# Designing an antibody Fv against a DUF3055 family protein

The target is a DUF3055 family protein from Bacillales.

Target sequence: MEKYIVLTNKDTFQTVLENEGLEPVETYHFYFFDKLKSKYTIAKVLDDSIKIQLFEEYEGKEYVNHIGVKFFETFGTIEAAREELNEIVKASGNSEDSQHSKLVKSEDVAV

Starting Fv, numbered sequentially along each chain: VH: QVQLQESGPGLVKPSQTLSLTCSFSGFSIDTINVAVGWIRQPSGKGLEWLAYIDLFDKVAYNPSLKSRLTISKDTSKNQVSLKITSVTAADTAVYFCARIKFGVMNYWGQGTLVTVSS VL: DIQMTQSTSSLSASVGDRVTITCRASQRIGNGLAWYQQKPGKAVKLLIYYASNLQSGVPSRFSGSGSGTDYTLTISSLQQEDFATYFCQQLDTLPYTFGQGTKLEIK

Backbone model:
Amino acid sequence: MEKYIVLTNKDTFQTVLENEGLEPVETYHFYFFDKLKSKYTIAKVLDDSIKIQLFEEYEGKEYVNHIGVKFFETFGTIEAAREELNEIVKASGNSEDSQHSKLVKSEDVAV
Amino acid sequence: QVQLQESGPGLVKPSQTLSLTCSFSGFSIDTINVAVGWIRQPSGKGLEWLAYIDLFDKVAYNPSLKSRLTISKDTSKNQVSLKITSVTAADTAVYFCARIKFGVMNYWGQGTLVTVSS
Amino acid sequence: DIQMTQSTSSLSASVGDRVTITCRASQRIGNGLAWYQQKPGKAVKLLIYYASNLQSGVPSRFSGSGSGTDYTLTISSLQQEDFATYFCQQLDTLPYTFGQGTKLEIK
Repeated sequence: MEKYIVLTNKDTFQTVLENEGLEPVETYHFYFFDKLKSKYTIAKVLDDSIKIQLFEEYEGKEYVNHIGVKFFETFGTIEAAREELNEIVKASGNSEDSQHSKLVKSEDVAV
Repeated sequence: QVQLQESGPGLVKPSQTLSLTCSFSGFSIDTINVAVGWIRQPSGKGLEWLAYIDLFDKVAYNPSLKSRLTISKDTSKNQVSLKITSVTAADTAVYFCARIKFGVMNYWGQGTLVTVSS
Repeated sequence: DIQMTQSTSSLSASVGDRVTITCRASQRIGNGLAWYQQKPGKAVKLLIYYASNLQSGVPSRFSGSGSGTDYTLTISSLQQEDFATYFCQQLDTLPYTFGQGTKLEIK
């Protein structure tokens, strides 16, 4: 049974993608008024025992966490992961300016 | 299947502390992009957002009530708790908990009535 | 705090009617708006999120629209089970405030 997670990288929240237990499969760039606002990576989980490093800025302070795969919502198919990504993007977009928002699949899965 | 259920004391005397528990199943609070929050509704009135907590123990409180609210979680029990200190009759309401995903309260409990009366 | 105003507190309608419920924000909130349905003795149900997205399992007769400060929930052909109280909520800025509700009653 395949297992996928969705990883987010944005100004205040960074996930370290380089991990032997993860295989990046698809990468998407979200633009708002032609500025890159966030990157989303769908990754296949190769090793459930790994820890993933996260950096987050909250109230002017930086926090570093190492969290296991169990703290991510997991998906059994790439299609289910893409559906979750679409929900994430809906929360990030602005419907008033939706014509100025676009999600672009990257040719390089790790970029 | 996502389910949430509130439990509370039913009746609380003024000036005491109101303690509420949200028990849930079908998801874990220790999941990125997931939080659990509390909302209340006084009889015949609108809904008032109170607080939420996420996997990193980051909390947000309604500023008008912040000094009296404490939210906490117990991941091993799938529970989130809310305490409200120094209660008055104005705190009489139905209290709901809800799962929050991407900022949206997509699943709610049925609510528990708490009455503040001497 | 952002104030959410539902100008109509009660609305009467018949099965089969097209019903619209409005919600106004005191400042711009973009797509940061949700609609909920509340029935006595039942858990509150999410209908619409981020202004226009239909929640899974909600009938297609429900739709949401609007932007800026003015939002509507539309029920295209009212059914018996749709008699309830409807709330909007802004999701833009803490605290995430609610409208006061619109009760939809049988005419």

All structures, and every verdict on whether a mutation helps or harms binding, are computed rather than measured.

## Variant 1

What happens when VH F56->M, VH K58->N and VH F102->Y are made together?

Result: The combination is predicted to impair binding severely. In the starting design, VH F56 rests against target N65, VH K58 forms a salt bridge with target E56, and VH F102 lies along the target helix at E84, E87 and I88. The variant cannot be placed reliably on the target, so its contacts are unknown. Losing the charge opposite E56 may contribute, but no mutation is isolated.

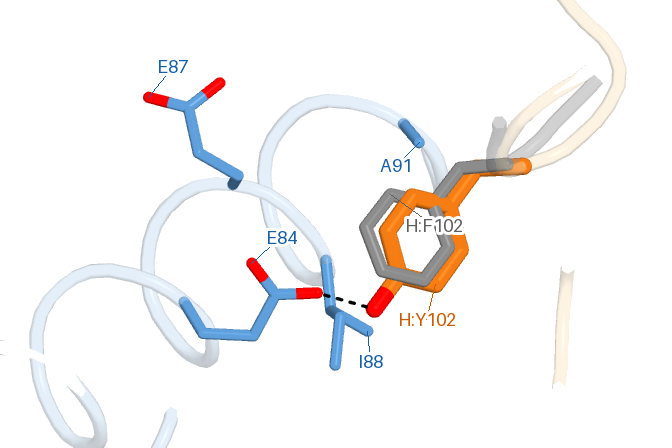
VH F102->Y, with the old side chain in gray, the new one in orange, and target E84, E87, I88 and A91 in blue. Each close-up shows one of several predicted models, with close polar atoms joined by dashes; a bond that most other predictions lack is treated as absent in the text.

## Variant 2

What does VH F102->Y do alone?

Result: It is predicted to improve binding and is carried forward. Tyrosine keeps the ring's contacts with target E84, E87 and I88 and adds a hydrogen bond to E84, the likely source of the gain. This suggests that the trouble in variant 1 involves one or both of the other mutations.

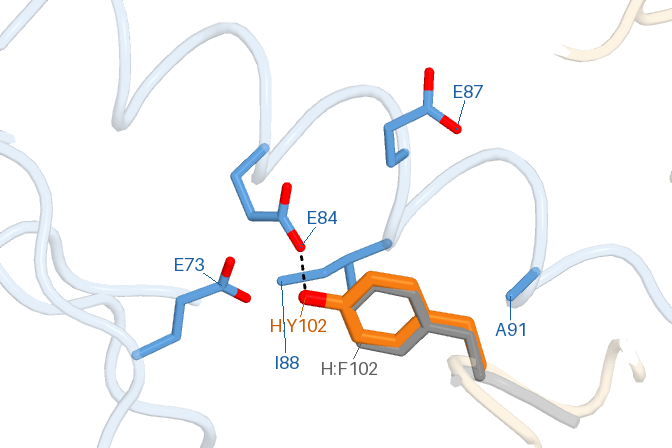
VH F102->Y beside target E73, E84, E87, I88 and A91.

## Variant 3

How does the design respond to VH F56->E, VL Y50->F and VL D92->Q?

Result: By the score, this variant is far inferior to the best design so far. Beforehand, VH F56 touches target L54, N65 and I67, VL Y50 touches target K90 and A91, and VL D92 has no stable partner. No dependable model of the new complex emerges. Glutamate would plausibly be unwelcome on the largely nonpolar patch under VH F56, though the other mutations may share the blame.

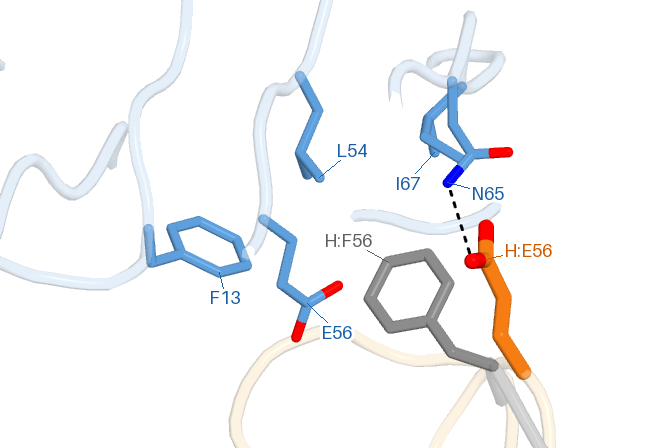
VH F56->E near target F13, L54, E56, N65 and I67.

## Variant 4

What follows from combining VH D30->W, VH Y102->M and VL I29->M?

Result: Predicted binding is greatly impaired. VH D30 normally sits against target F71, VH Y102 lies on the helix, and VL I29 makes no lasting target contact. Methionine lacks the hydroxyl that can bond to target E84, and tryptophan is much bulkier than aspartate, but the variant's placement is too uncertain to identify a cause.

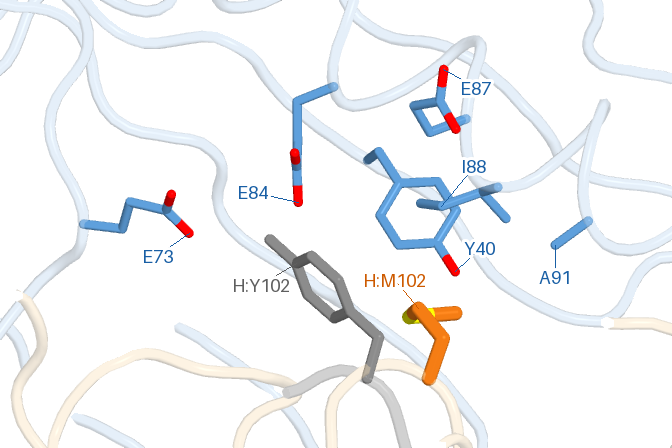
VH Y102->M among target Y40, E73, E84, E87, I88 and A91.

## Variant 5

How do VH D54->R, VH K58->R and VL G32->A fare as a set?

Result: The set is superior by the score, and all three mutations are kept. Where VH D54 has no steady partner, R54 forms a salt bridge with target E56. VH R58 retains the lysine's bridge to E56 and its contact with target Y58, while VL position 32 engages the target in neither form.

The Fv also shifts, bringing VH I32 against target F13 and VL R28 into a salt bridge with target E96. Replacing a negative charge with a positive one near E56 is a reasonable explanation, although the individual contributions are not separated here.

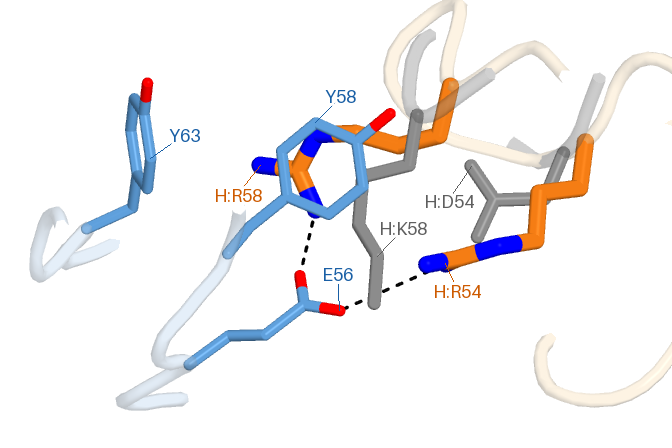
VH K58->R and VH D54->R with target E56, Y58 and Y63.

## Variant 6

What is the effect of VL N31->F?

Result: The mutation is predicted to impair binding sharply. Asparagine lies against target E96, whereas phenylalanine finds no stable contact. The Fv moves, VH F56 loses target L54, and VH Y102 loses both its packing and its hydrogen bond with target E84. A large nonpolar ring seems to fit poorly beside this acidic loop, with consequences that reach the other chain.

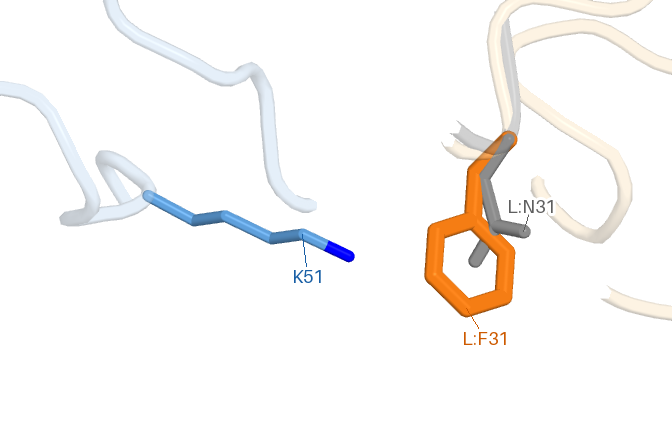
VL N31->F near target K51, with the previous binder superimposed on the new pose.

## Variant 7

Does VH D30->L change predicted binding?

Result: Yes, the variant is far inferior by the score. Leucine touches target F71 just as aspartate does, and elsewhere VL Y50 loses contact with target K90. These changes do not readily explain so large a drop. An aromatic neighbor is no guarantee that a more hydrophobic side chain will be favored.

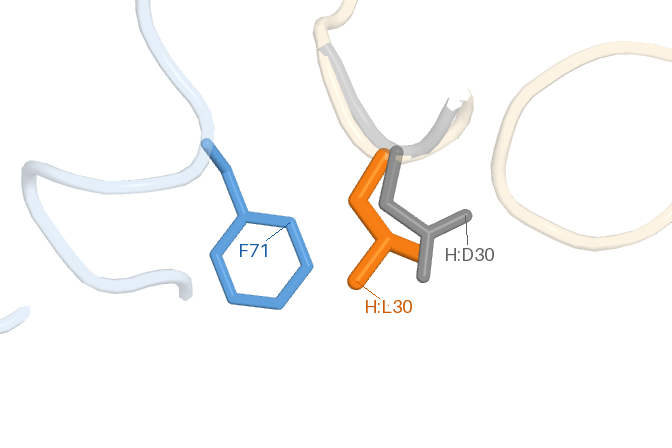
VH D30->L next to target F71.

## Variant 8

What comes of VH T31->N?

Result: It is predicted to impair binding. Threonine sits against target E73, while asparagine only grazes target F71, F72 and E73. The adjacent VH I32 also loses target I67. The compact, branched threonine may help seat this part of CDR-H1.

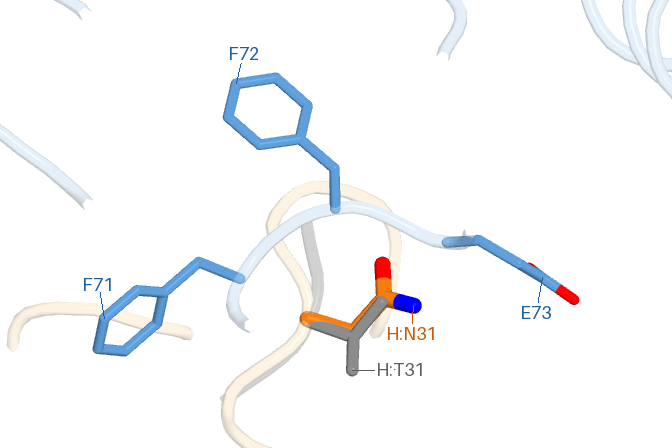
VH T31->N alongside target F71, F72 and E73.

## Variant 9

How does VH Y102->L compare with the best design so far?

Result: Leucine is superior by the score and is carried forward. It gives up tyrosine's hydrogen bond and packing with target E84 but keeps contact with E87, I88 and A91. Meanwhile, VL N53 gains a hydrogen bond to target K90. The bond to E84 is therefore dispensable in the model, and a smaller aliphatic side chain may fit the nonpolar part of the helix well enough to outweigh its loss.

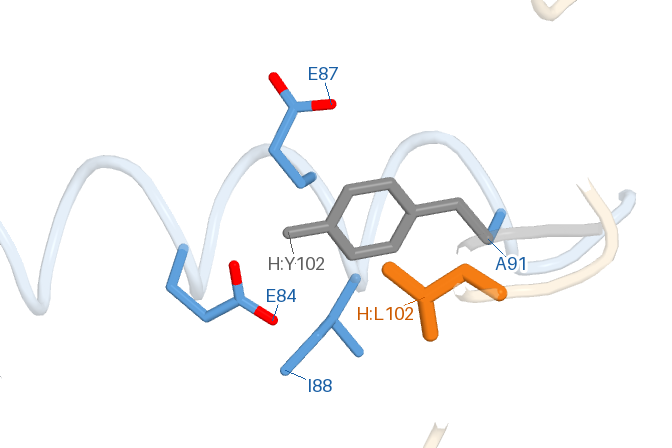
VH Y102->L with target E84, E87, I88 and A91.

## Variant 10

What does VL S52->N do?

Result: Predicted binding is essentially unchanged, and serine stays. Neither side chain makes a lasting contact with the target, which probably explains why exchanging these small polar residues matters so little.

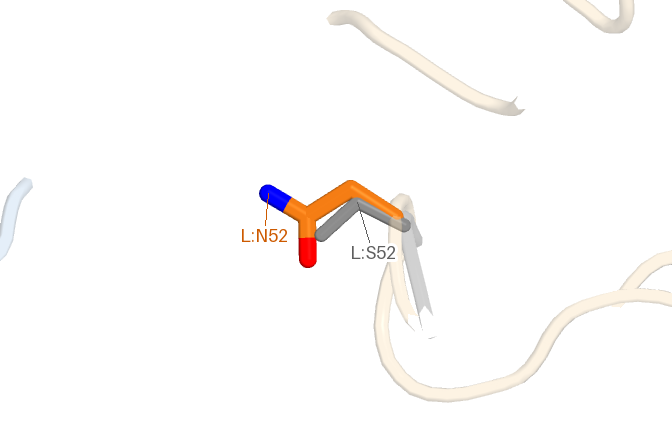
VL S52->N, with no target residue near enough to be drawn.

## Variant 11

What if VH R54->K, VH L102->G and VL L91->F are introduced together?

Result: They are predicted to impair binding heavily. VH K54 keeps the positive charge but not the salt bridge to target E56, and VH G102 has no side chain to cover target E87, I88 and A91. VL position 91 lacks a steady target contact before and after.

The Fv shifts, and VL N53 loses its hydrogen bond to target K90. New contacts, from VL R28 to target D97 and from VL N31 and S67 to target S95, evidently do not compensate. The losses in VH are likely causes, though neither is tested alone.

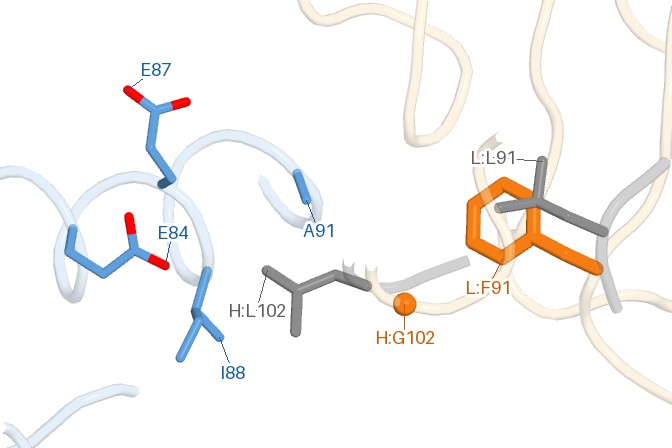
VH L102->G and VL L91->F with target E84, E87, I88 and A91.

## Variant 12

Where do VH D30->L, VH L55->I and VH L102->N leave the design?

Result: By the score, it is far inferior. VH L30 still touches target F71, but VH I55 loses the contact that L55 makes with that ring. VH N102 forms a hydrogen bond with target E84 and keeps I88 while giving up E87 and A91. Since VH D30->L is very damaging alone, the cost of the other mutations remains uncertain.

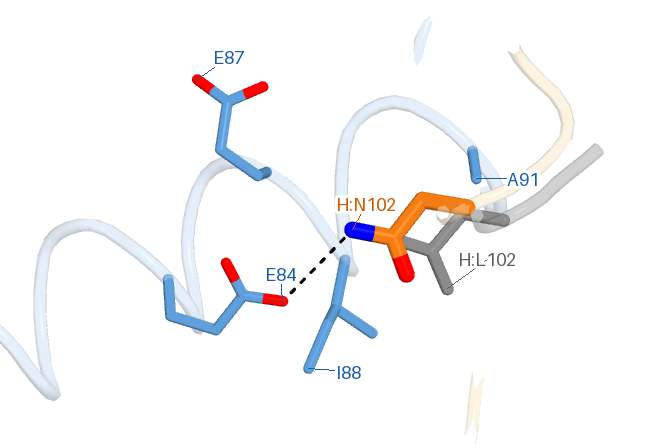
VH L102->N beside target E84, E87, I88 and A91.

## Variant 13

How does VH T31->Y fare?

Result: Binding is predicted to be impaired. Tyrosine lies against target F72 in place of threonine's partner, E73. VL N31 gains a hydrogen bond to target S95, but VH R58 loses target Y63 and VL N53 loses its hydrogen bond to target K90. Together with variant 8, this suggests that larger side chains here disturb the fit.

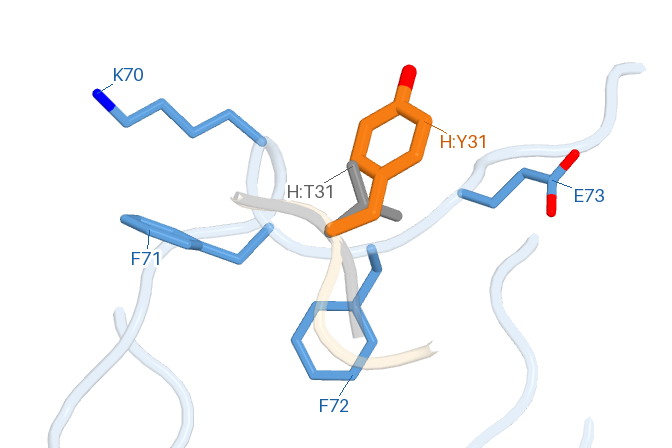
VH T31->Y near target K70, F71, F72 and E73.

## Variant 14

What happens when VH R58->K restores the starting residue?

Result: The reversion is predicted to impair binding greatly. Lysine preserves the salt bridge with target E56 but loses arginine's contacts with target Y58 and Y63. The backbone hydrogen bond between VH V59 and target Y58 also disappears, as does the contact between VH I32 and target F13. Charge alone appears insufficient in this setting, perhaps because arginine's flat guanidinium group also lies well against aromatic rings.

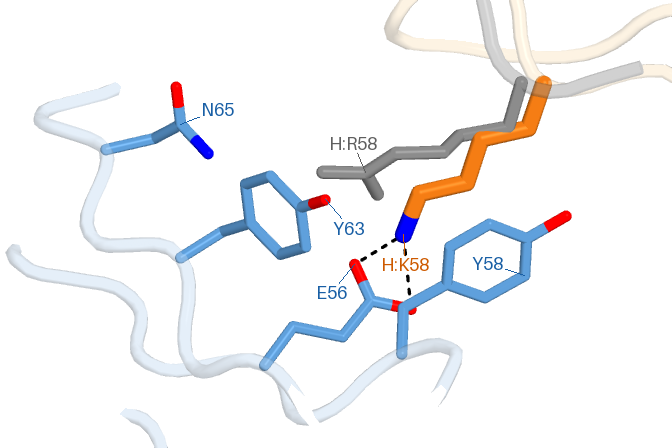
VH R58->K with target E56, Y58, Y63 and N65.

## Variant 15

What is the combined effect of VH I32->L, VH K101->Y and VL N53->Q?

Result: The variant is far inferior by the score. VH L32 keeps target F13, F72 and the backbone hydrogen bond with F71, but loses I67. VH Y101 replaces lysine's salt bridges to target E73 and E84 with a hydrogen bond to E84. VL Q53 still touches target K90 without bonding to it, and VH L102 loses target E87. Removing the charge between the glutamates is probably costly, but every mutated position gives something up.

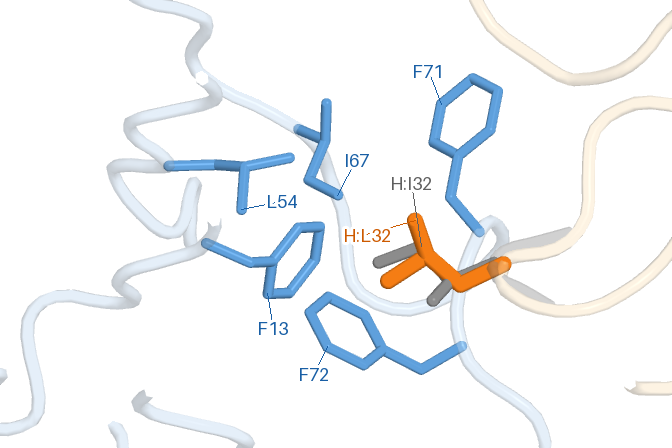
VH I32->L among target F13, L54, I67, F71 and F72.

## Which design comes out best?

Variant 9 is the best overall, and is far superior to the start by the score. It carries VH D54->R, VH K58->R, VH F102->L and VL G32->A, and its interface is predicted with confidence.

Final sequence: VH: QVQLQESGPGLVKPSQTLSLTCSFSGFSIDTINVAVGWIRQPSGKGLEWLAYIRLFDRVAYNPSLKSRLTISKDTSKNQVSLKITSVTAADTAVYFCARIKLGVMNYWGQGTLVTVSS VL: DIQMTQSTSSLSASVGDRVTITCRASQRIGNALAWYQQKPGKAVKLLIYYASNLQSGVPSRFSGSGSGTDYTLTISSLQQEDFATYFCQQLDTLPYTFGQGTKLEIK

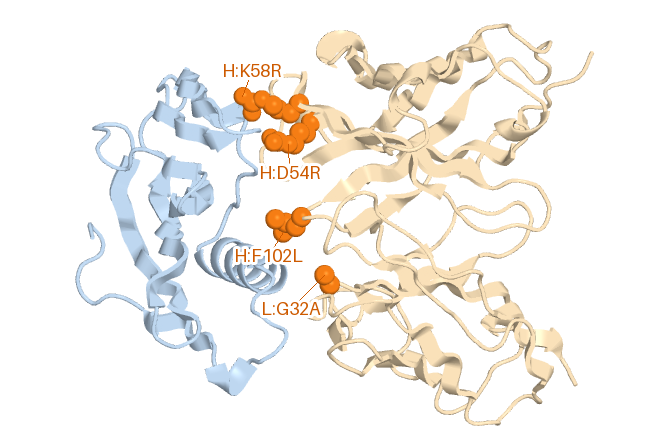
The whole final complex, with the target in pale blue, the binder in pale orange, and side chains that differ from the start as orange spheres.

## What does this target want from a binder?

The predictions favor positive charges opposite the target's glutamates: VH R54 and R58 at E56, VH K101 at E73 and E84, and VL R28 at E96. The clearest preference is for arginine at VH 58, where it also contacts target Y58 and Y63.

They also favor well-fitted nonpolar side chains. Against the target helix at E87, I88 and A91, VH 102 does best with leucine, followed by tyrosine and then phenylalanine. VH I32, L55 and F56 cover the patch formed by target F13, L54, I67, F71 and F72, although none is tested alone. Around these, the model favors keeping small polar residues at VH D30, VH T31 and VL N31, while VL Y49 and N53 supply hydrogen bonds to target E87 and K90, respectively.

The predictions argue against leucine at VH 30, larger residues at VH 31, phenylalanine at VL 31, and combinations that strip away salt bridges or packing on the helix.